Designing a nanobody against a DUF302 protein

An aspartate on a helix of the target meets two nanobody side chains at once, one through its charge and the other through its backbone. The target is a DUF302 domain-containing protein from Methylovirgula sp. 4M-Z18, possibly a single domain of it.

Target sequence: MTREIAMPFDGVIDAVSDALATKGFEIIASIDVQALMKNRVGAVIKPHTVLFACNPHLVWRALQIEGKVGPLLPINVIVREKQGEYIEIAIADPVSNECDIDDIRLRNVATGVRRLLEEVLNQLCPEETPHT

Starting nanobody: QVQLVESGGGSVQAGGSLRLSCAASGSILIFDSMGWYRQAPGKQRELVAAIKSTGRTNYADFVKGRFTISRDNAKNTVYLQMNSLKPEDTAVYYCKATESYGPYIKIYEYYWGQGTQVTVSS

This is the structural model for those sequences.
């Protein structure tokens, strides 16, 4: 699930984090890939961050069903700068691996997580509103 | 250990105001984020407001315009000014603080208070 937005990279990281929080997601870890590449190999790349998120209530619900978290922990959110100062936001779809989700109750939890993540992306790409 | 202590909860009539406070102890570092969540009976805990050490704020849609979050970084304290209270604001309000560790690979730690009851009568 992917969106592009024309705004500063640090502003997008903040906006993604805020939108995730309003839908019950927490960021548990992150990797600053730009800084890591510079430090480890001396490479210069455009801004690129991986966020690892989860919704703890929905993870707990999944644990009660199967005793394992599966595709719900972590949810990978990739934020990277592309050409022309467009920022890409890519979120992993927790339902895309249907072979690993046999229980209808767990599939319903994963579908609910996907729906919340779609709402996050829709918040980040609202309809343009004229400044009043 | 990090401890968060809420205060300022209580009962008010609809349209009234309350000011919540949360003081953190047990950490010498300024938290990356502090904020407030609430939980009504039978519902999941939900974000009310958060504020970063930079002063950047995040409000839930249901709160916009009625509540104001602020923080005092020197005291590791966060405040929630709650105005125009409605009966649906009745809940236990929890303080939350966030720390992160690491320069390139960050791990985030979350701390919770014990909660303070807010009751709004019609």
């Amino acid at each position: 699930m992917t969106r592009e937005i024309a705004m500063p990279f640090d502003g997008v990281i903040d906006a993604v984090s805020d939108a995730l929080a309003t839908k019950g997601f927490e960021i548990i870890a992150s990797i600053d890939v730009q800084a890591l590449m510079k430090n480890r190999v001396g490479a210069v790349i455009k801004p690129h961050t991986v966020l690892f998120a989860c919704n703890p209530h929905l993870v707990w619900r999944a644990l009660q069903i199967e005793g394992k978290v599966g595709p719900l922990l972590p949810i990978n959110v990739i934020v990277r700068e592309k050409q022309g100062e467009y920022i890409e936001i890519a979120i992993a779809d927790p339902v895309s691996n249907e072979c690993d989700i046999d229980d209808i109750r767990l599939r319903n939890v994963a579908t609910g997580v996907r729906r919340l993540l779609e709402e996050v992306l829709n918040q980040l790409c609202p309809e343009e509103t004229p400044h009043t | 250990q990090v401890q968060l202590v809420e205060s300022g909860g209580g009962s008010v009539q609809a349209g009234g105001s309350l000011r919540l406070s949360c003081a953190a102890s047990g950490s010498i570092l300024i938290f990356d984020s502090m904020g407030w969540y609430r939980q009504a009976p039978g519902k999941q805990r939900e974000l009310v407001a958060a504020i970063k050490s930079t002063g950047r704020t995040n409000y839930a849609d249901f709160v916009k315009g009625r509540f104001t979050i602020s923080r005092d970084n020197a005291k590791n304290t966060v405040y929630l000014q709650m105005n125009s209270l409605k009966p649906e604001d009745t809940a236990v309000y929890y303080c939350k603080a966030t720390e992160s560790y690491g320069p390139y690979i960050k791990i985030y730690e979350y701390y919770w208070g014990q909660g303070t009851q807010v009751t709004v009568s019609s």

All structures and binding changes here are computed predictions, not measurements. Numbering is sequential along each chain and follows no antibody scheme.

That aspartate, Asp18, and nearby Asp14 face the nanobody's CDR2 loop. CDR3 pairs backbone to backbone with the target strand spanning Glu26 to Asp32 and reaches the helix beyond. Each candidate mutates the working design, the best nanobody so far.

Problem: Nanobody Tyr104 pairs with the backbone of target Asp32, lies against Ala35, Leu36 and Asn39, and hydrogen-bonds to Asn39. Nanobody Tyr110 rests on target Glu26 and Ile27, bonding to the latter's backbone. Is Tyr104Trp with Tyr110Lys a favourable change?

Solution: No, it is predicted to be highly unfavourable. The nanobody cannot be placed reliably, so no contacts show whether the bulkier ring or the new charge is responsible.

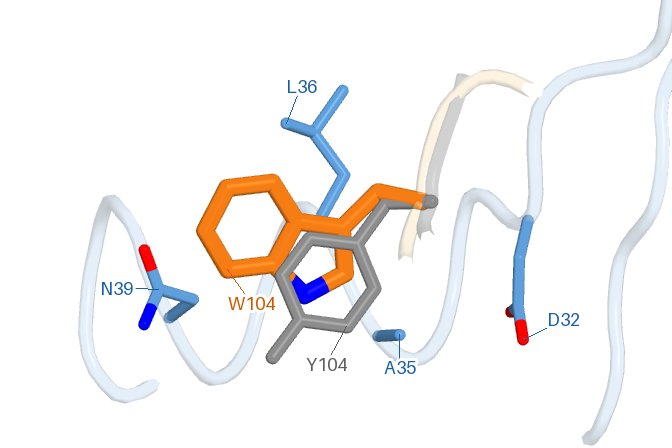
Tyr104Trp beside target Asp32, Ala35, Leu36 and Asn39, with the old side chain gray, the new one orange and the target blue. Each close-up shows one of several predicted models, with close polar atoms joined by dashes; some don't hold up in repeat predictions, and the text doesn't count them.

Problem: Nanobody Asn58 touches target Asp18 and hydrogen-bonds to its backbone, while Tyr110 covers target Glu26 and Ile27. Would Asn58Ala with Tyr110Leu help or hurt?

Solution: It hurts predicted binding badly, leaving no dependable arrangement. Neither new side chain can form hydrogen bonds, which may matter at either site.

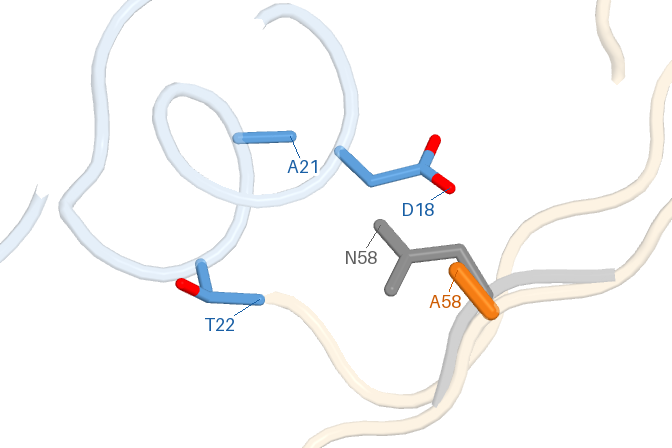
Asn58Ala, overlaid on the earlier pose, near target Asp18, Ala21 and Thr22.

Problem: Asn58 holds target Asp18, and Tyr104 leans on the target helix around Leu36. Is the Asn58Tyr, Tyr104Asn candidate better, worse or the same?

Solution: Worse, in the prediction. Tyr58 touches Asp18 without the hydrogen bond, and Asn104 keeps its backbone pairing but loses the helix, probably being too short. Either loss could contribute.

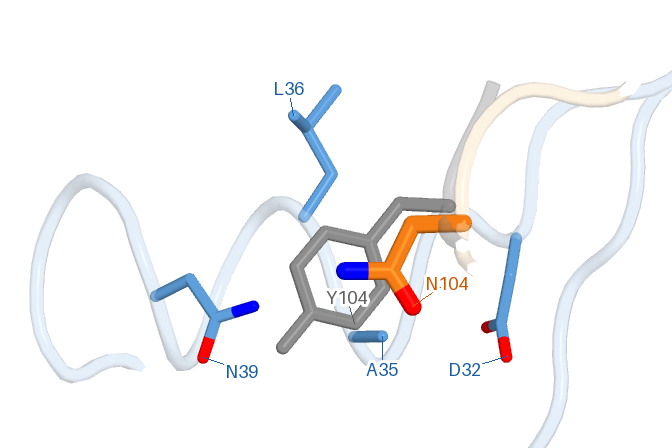
Tyr104Asn with target Asp32, Ala35, Leu36 and Asn39.

Problem: Nanobody Tyr108 lies along target Ile27, Ile28 and Ala29, pairs with the Ile28 backbone and hydrogen-bonds to Ser30. Tyr110 covers target Glu26 and Ile27. Is Tyr108Leu with Tyr110Asn favourable?

Solution: No, the computed result is much worse, with no trustworthy complex. Removing both rings may leave too little surface against the strand.

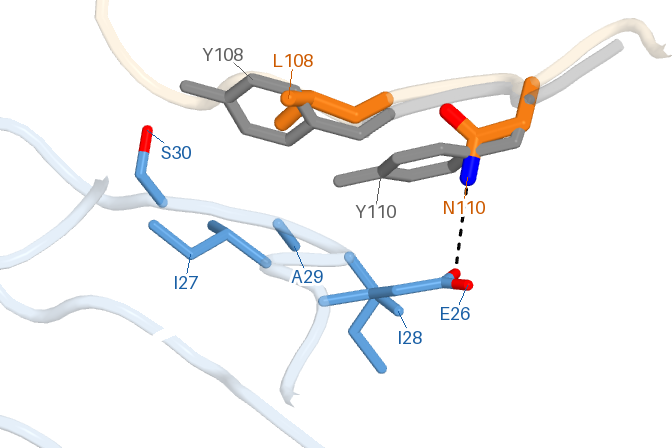
Tyr108Leu and Tyr110Asn along target Glu26 to Ser30.

Problem: Tyr104 meets the target helix at Asn39, and Tyr108 the strand around Ile28. Would Tyr104Asn with Tyr108Glu help or hurt?

Solution: It is expected to hurt greatly, and the nanobody's position becomes uncertain. Glutamate plausibly suits this partly nonpolar stretch poorly, though the shortened residue 104 may share the blame.

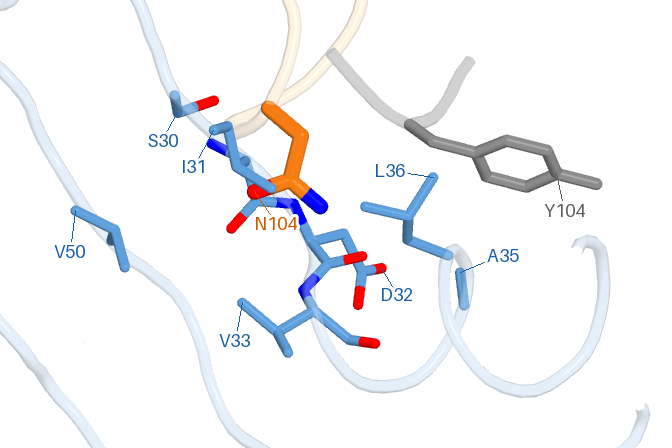
Tyr104Asn, overlaid on the earlier pose, with target residues including Ile31, Asp32 and Leu36.

Problem: Nanobody Ile107 only grazes target Ile28 and Ala29, which Tyr108 contacts closely. How does Ile107Leu with Tyr108Gly compare with the working design?

Solution: Predicted binding is far worse, without a settled placement. Glycine removes the ring and loosens the backbone, probably a greater disturbance than exchanging isoleucine for its isomer.

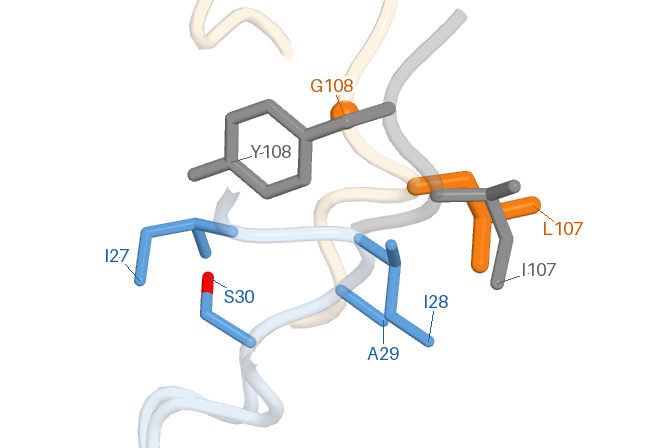
Tyr108Gly and Ile107Leu beside target Ile27 to Ser30.

Problem: Nanobody Ile105 sits against target Ile31, further along the strand that Tyr108 covers. Is Ile105Arg with Tyr108Gly a favourable change?

Solution: No, it is modelled as strongly unfavourable, again with no clear complex. Every candidate lacking Tyr108 fares badly, suggesting an anchor, although none changes it alone.

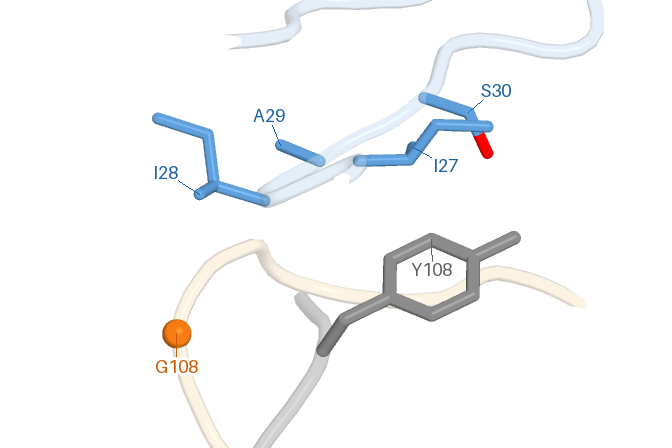
Tyr108Gly, overlaid on the earlier pose, beside target Ile27 to Ser30.

Problem: Nanobody Lys52, in CDR2, forms a salt bridge with target Asp14. Thr98, in CDR3, makes no lasting target contact. Would Lys52Arg with Thr98Val help or hurt?

Solution: It helps predicted binding, and both mutations enter the working design. Arg52 rests against Asp14 and bridges to both Asp14 and Asp18, probably because its broad charged group can span two carboxylates. Val98 still lacks a regular partner, and nanobody Lys96 loses its salt bridge to target Glu26.

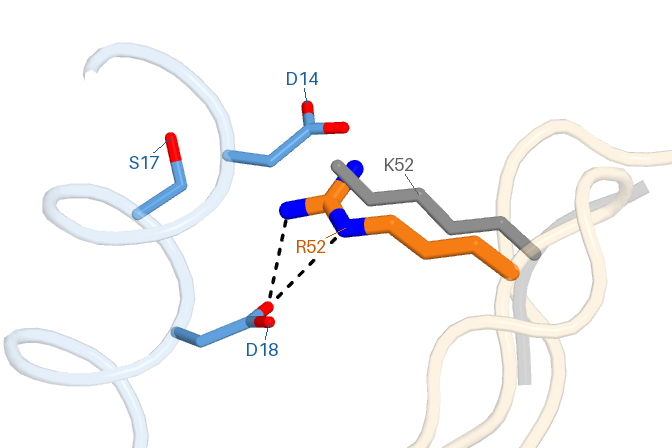
Lys52Arg with target Asp14, Ser17 and Asp18.

Problem: Thr54, in CDR2, has no consistent target partner, and Ile105 now just brushes target Ser30, Ile31, Leu36 and Arg40. Is Thr54Ser with Ile105Val better, worse or the same?

Solution: About the same by prediction, so neither is kept. Val105 settles against Ile31, suggesting that a smaller branched side chain suffices.

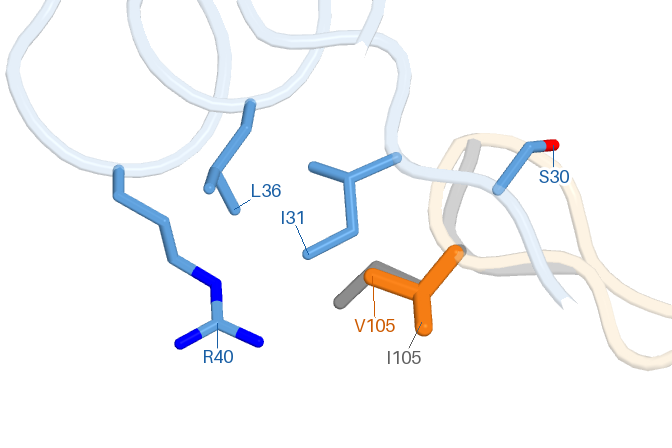
Ile105Val among target Ser30, Ile31, Leu36 and Arg40.

Problem: Asn58 and Tyr110 hydrogen-bond to the target backbone at Asp18 and Ile27, respectively. Is Asn58Leu with Tyr110Leu favourable?

Solution: No, predicted binding falls steeply. Leu58 still touches Asp18, Leu110 scarcely reaches target Glu26, and nanobody Leu47 loses target Ala21. Both hydrogen bonds disappear, and nonpolar contact seems a poor substitute.

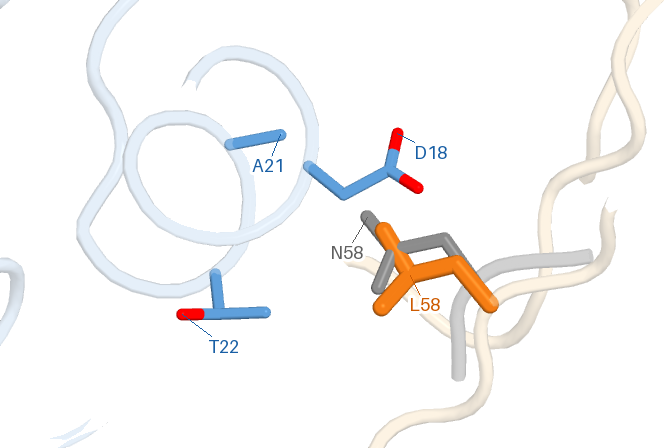
Asn58Leu near target Asp18, Ala21 and Thr22.

Problem: Arg52 bridges target Asp14 and Asp18, and Asn58 bonds to the Asp18 backbone. Would Arg52Asn with Asn58Glu help or hurt?

Solution: It hurts severely in the model, which finds no reliable placement. Removing a positive charge and adding a negative one beside two aspartates likely turns attraction toward repulsion.

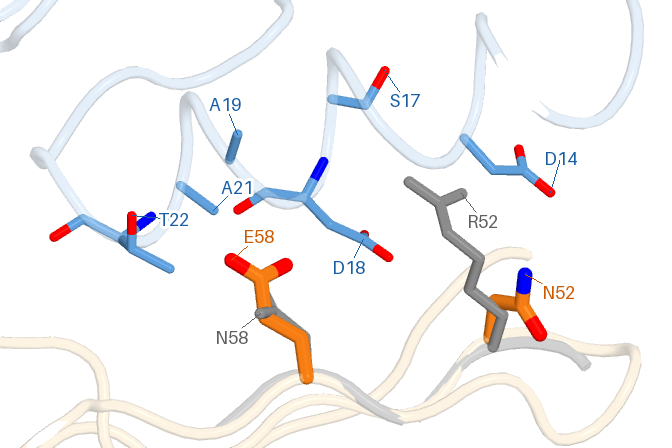
Asn58Glu and Arg52Asn, overlaid on the earlier pose, with target residues including Asp14 and Asp18.

Problem: Tyr104 now hydrogen-bonds to target Arg40 as well as Asn39, and nanobody Lys106 pairs backbones with target Ser30. Is Tyr104Trp with Lys106Gly better, worse or the same?

Solution: Far worse, as computed, with the binding geometry unresolved. Tryptophan may fit the helix poorly, or glycine may make the paired strand too flexible.

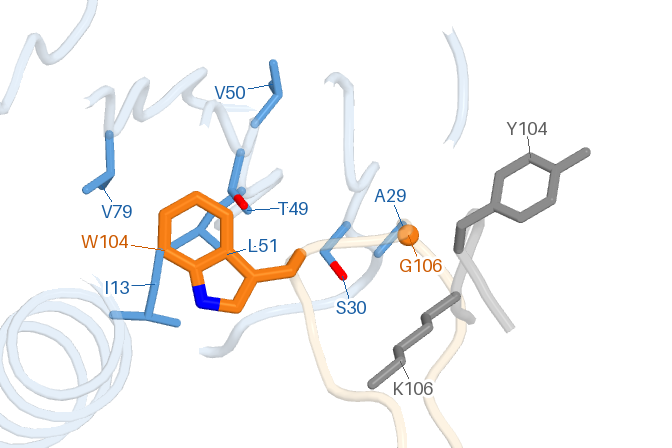
Tyr104Trp and Lys106Gly, overlaid on the earlier pose, with target residues including Ala29, Ser30 and Val50.

Problem: Pro103, in CDR3, has no stable target contact. Tyr110 lies on target Glu26 and Ile27 and bonds to the Ile27 backbone. Is Pro103Gly with Tyr110Asn favourable?

Solution: Yes, the prediction is favourable, and the working design takes both. Asn110 trades the ring's contacts for a hydrogen bond to Glu26. Gly103 gains no regular contact but may let the loop relax, so the credit cannot be divided. The earlier setback with Tyr110Asn now points more toward its companion, Tyr108Leu.

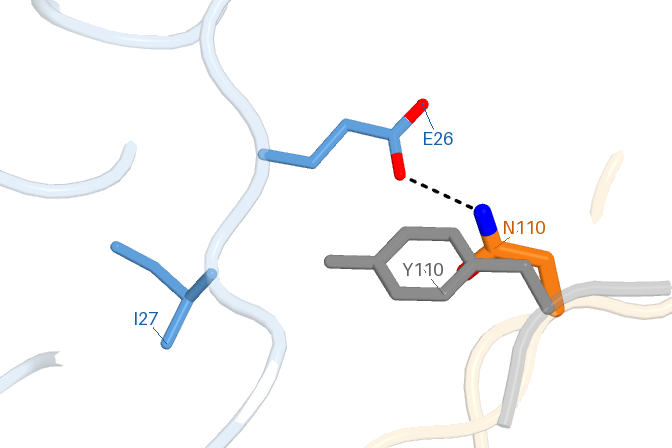
Tyr110Asn beside target Glu26 and Ile27.

Problem: Arg52 bridges both target aspartates, while nanobody Arg56 lies against target Asp14 and Ala15 and bridges to Asp18. Would Arg52Gln with Arg56Asn help or hurt?

Solution: It hurts the modelled interaction greatly. Gln52 touches Asp14 and Asn56 hardly does, with no salt bridges from either. Nanobody Tyr37 replaces Leu47 against target Ala21, Asn58 shifts its bond to the Asp18 side chain, and Asn110 touches Glu26 without bonding. Lost charge pairing probably drives this rearrangement.

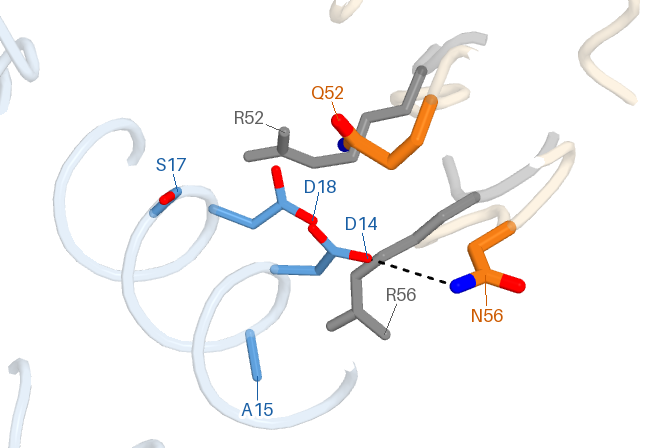
Arg52Gln and Arg56Asn with target Asp14, Ala15, Ser17 and Asp18.

Problem: Tyr104 rests on the target helix, bonding to Asn39 and Arg40, and Ile105 contacts target Ile31. Is Tyr104Glu with Ile105Val better, worse or the same?

Solution: Much the same in predicted binding, so the working design stands. Glu104 preserves the backbone pairing, helix packing and Asn39 bond, and forms a salt bridge with Arg40. Val105 retains Ile31. A ring appears unnecessary at 104 if a polar tip reaches these partners.

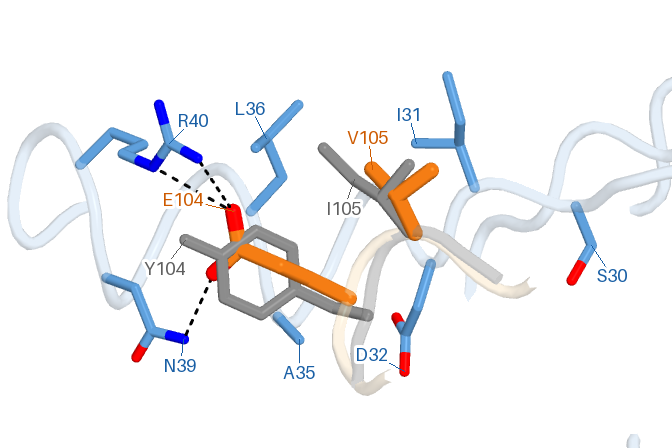
Tyr104Glu and Ile105Val with target residues including Ile31, Asn39 and Arg40.

Problem: Ile105 presses on target Ile31, while Ile107 skims target Ile28 and Ala29. Is Ile105Ser with Ile107Pro favourable?

Solution: No, it is predicted to be very unfavourable, and no convincing complex emerges. Serine gives up nonpolar surface, while proline may distort the paired strand even from a position with little contact.

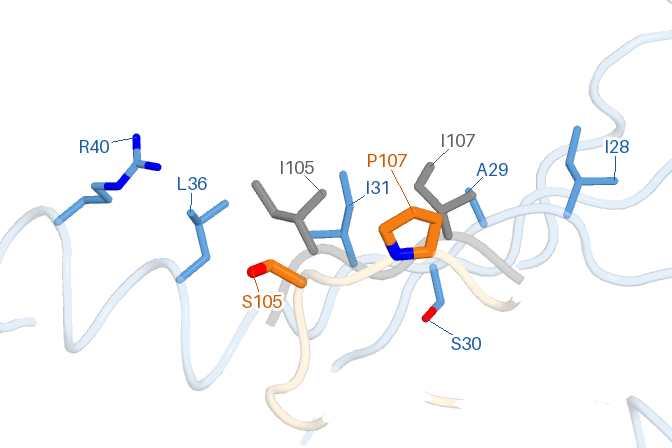
Ile105Ser and Ile107Pro, overlaid on the earlier pose, with target Ile28 to Ile31, Leu36 and Arg40.

Problem: Arg56 forms a salt bridge with target Asp18, and Tyr104 hydrogen-bonds to target Asn39 and Arg40. Would Arg56His with Tyr104Phe help or hurt?

Solution: It is expected to hurt. His56 only grazes Asp18. Phe104 keeps the backbone pairing and helix packing and also lies against target Asp32, but without a hydroxyl it loses both side-chain bonds. Missing polar contacts at either position could explain the decline.

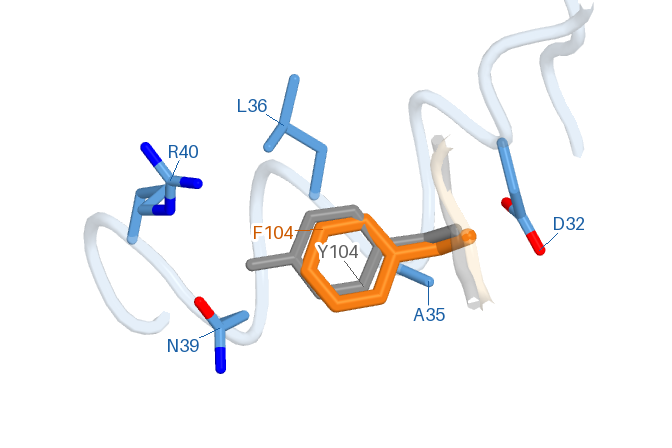
Tyr104Phe with target Asp32, Ala35, Leu36, Asn39 and Arg40.

Problem: Arg52 engages target Asp14 and Asp18, and Ile105 meets target Ile31. Is Arg52Lys with Ile105Val better, worse or the same?

Solution: Worse, by prediction. Lys52 keeps Asp14 but loses Asp18, while Val105 still meets Ile31. Since Ile105Val appears in two neutral candidates, the lost salt bridge is the likelier cause.

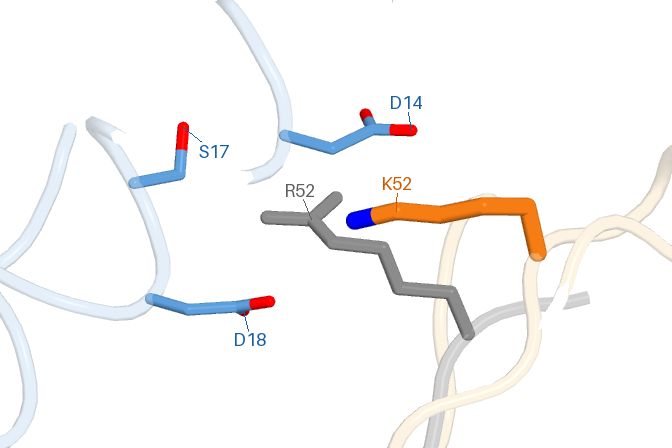
Arg52Lys with target Asp14, Ser17 and Asp18.

The best design overall carries Lys52Arg, Thr98Val, Pro103Gly and Tyr110Asn. It is predicted to bind far better than the starting nanobody, with a confidently modelled interface.

Final sequence: QVQLVESGGGSVQAGGSLRLSCAASGSILIFDSMGWYRQAPGKQRELVAAIRSTGRTNYADFVKGRFTISRDNAKNTVYLQMNSLKPEDTAVYYCKAVESYGGYIKIYENYWGQGTQVTVSS

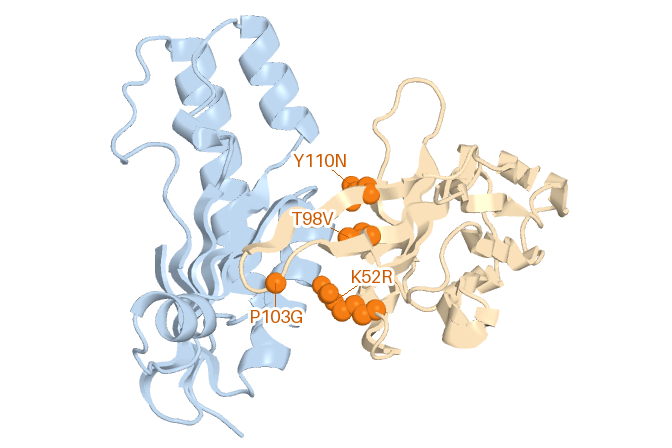
The final complex, with the target pale blue, the nanobody pale orange and the changed side chains as orange spheres.

Against target Asp14 and Asp18, the predictions favour arginines at nanobody positions 52 and 56, with Asn58 bonding to the backbone. In the framework, Leu47 rests on target Ala21 and Thr22 and Gln44 meets target His57, though no candidate tests either.

Along the target strand, they favour intact backbone pairing through nanobody positions 104, 106 and 108. Tyrosine appears important at 108, while isoleucine or valine serves at 105. Position 104 suits a long side chain with a polar tip, tyrosine or glutamate, that reaches target Asn39 and Arg40. At 110, asparagine can engage target Glu26, at least alongside nanobody Gly103.

Because the mutations come in pairs, individual preferences remain inferences. With that caution, the predictions argue against removing positive charge from CDR2, placing leucine at 58 and 110 or tryptophan at 104, and putting glycine or proline within the paired stretch from 106 to 108.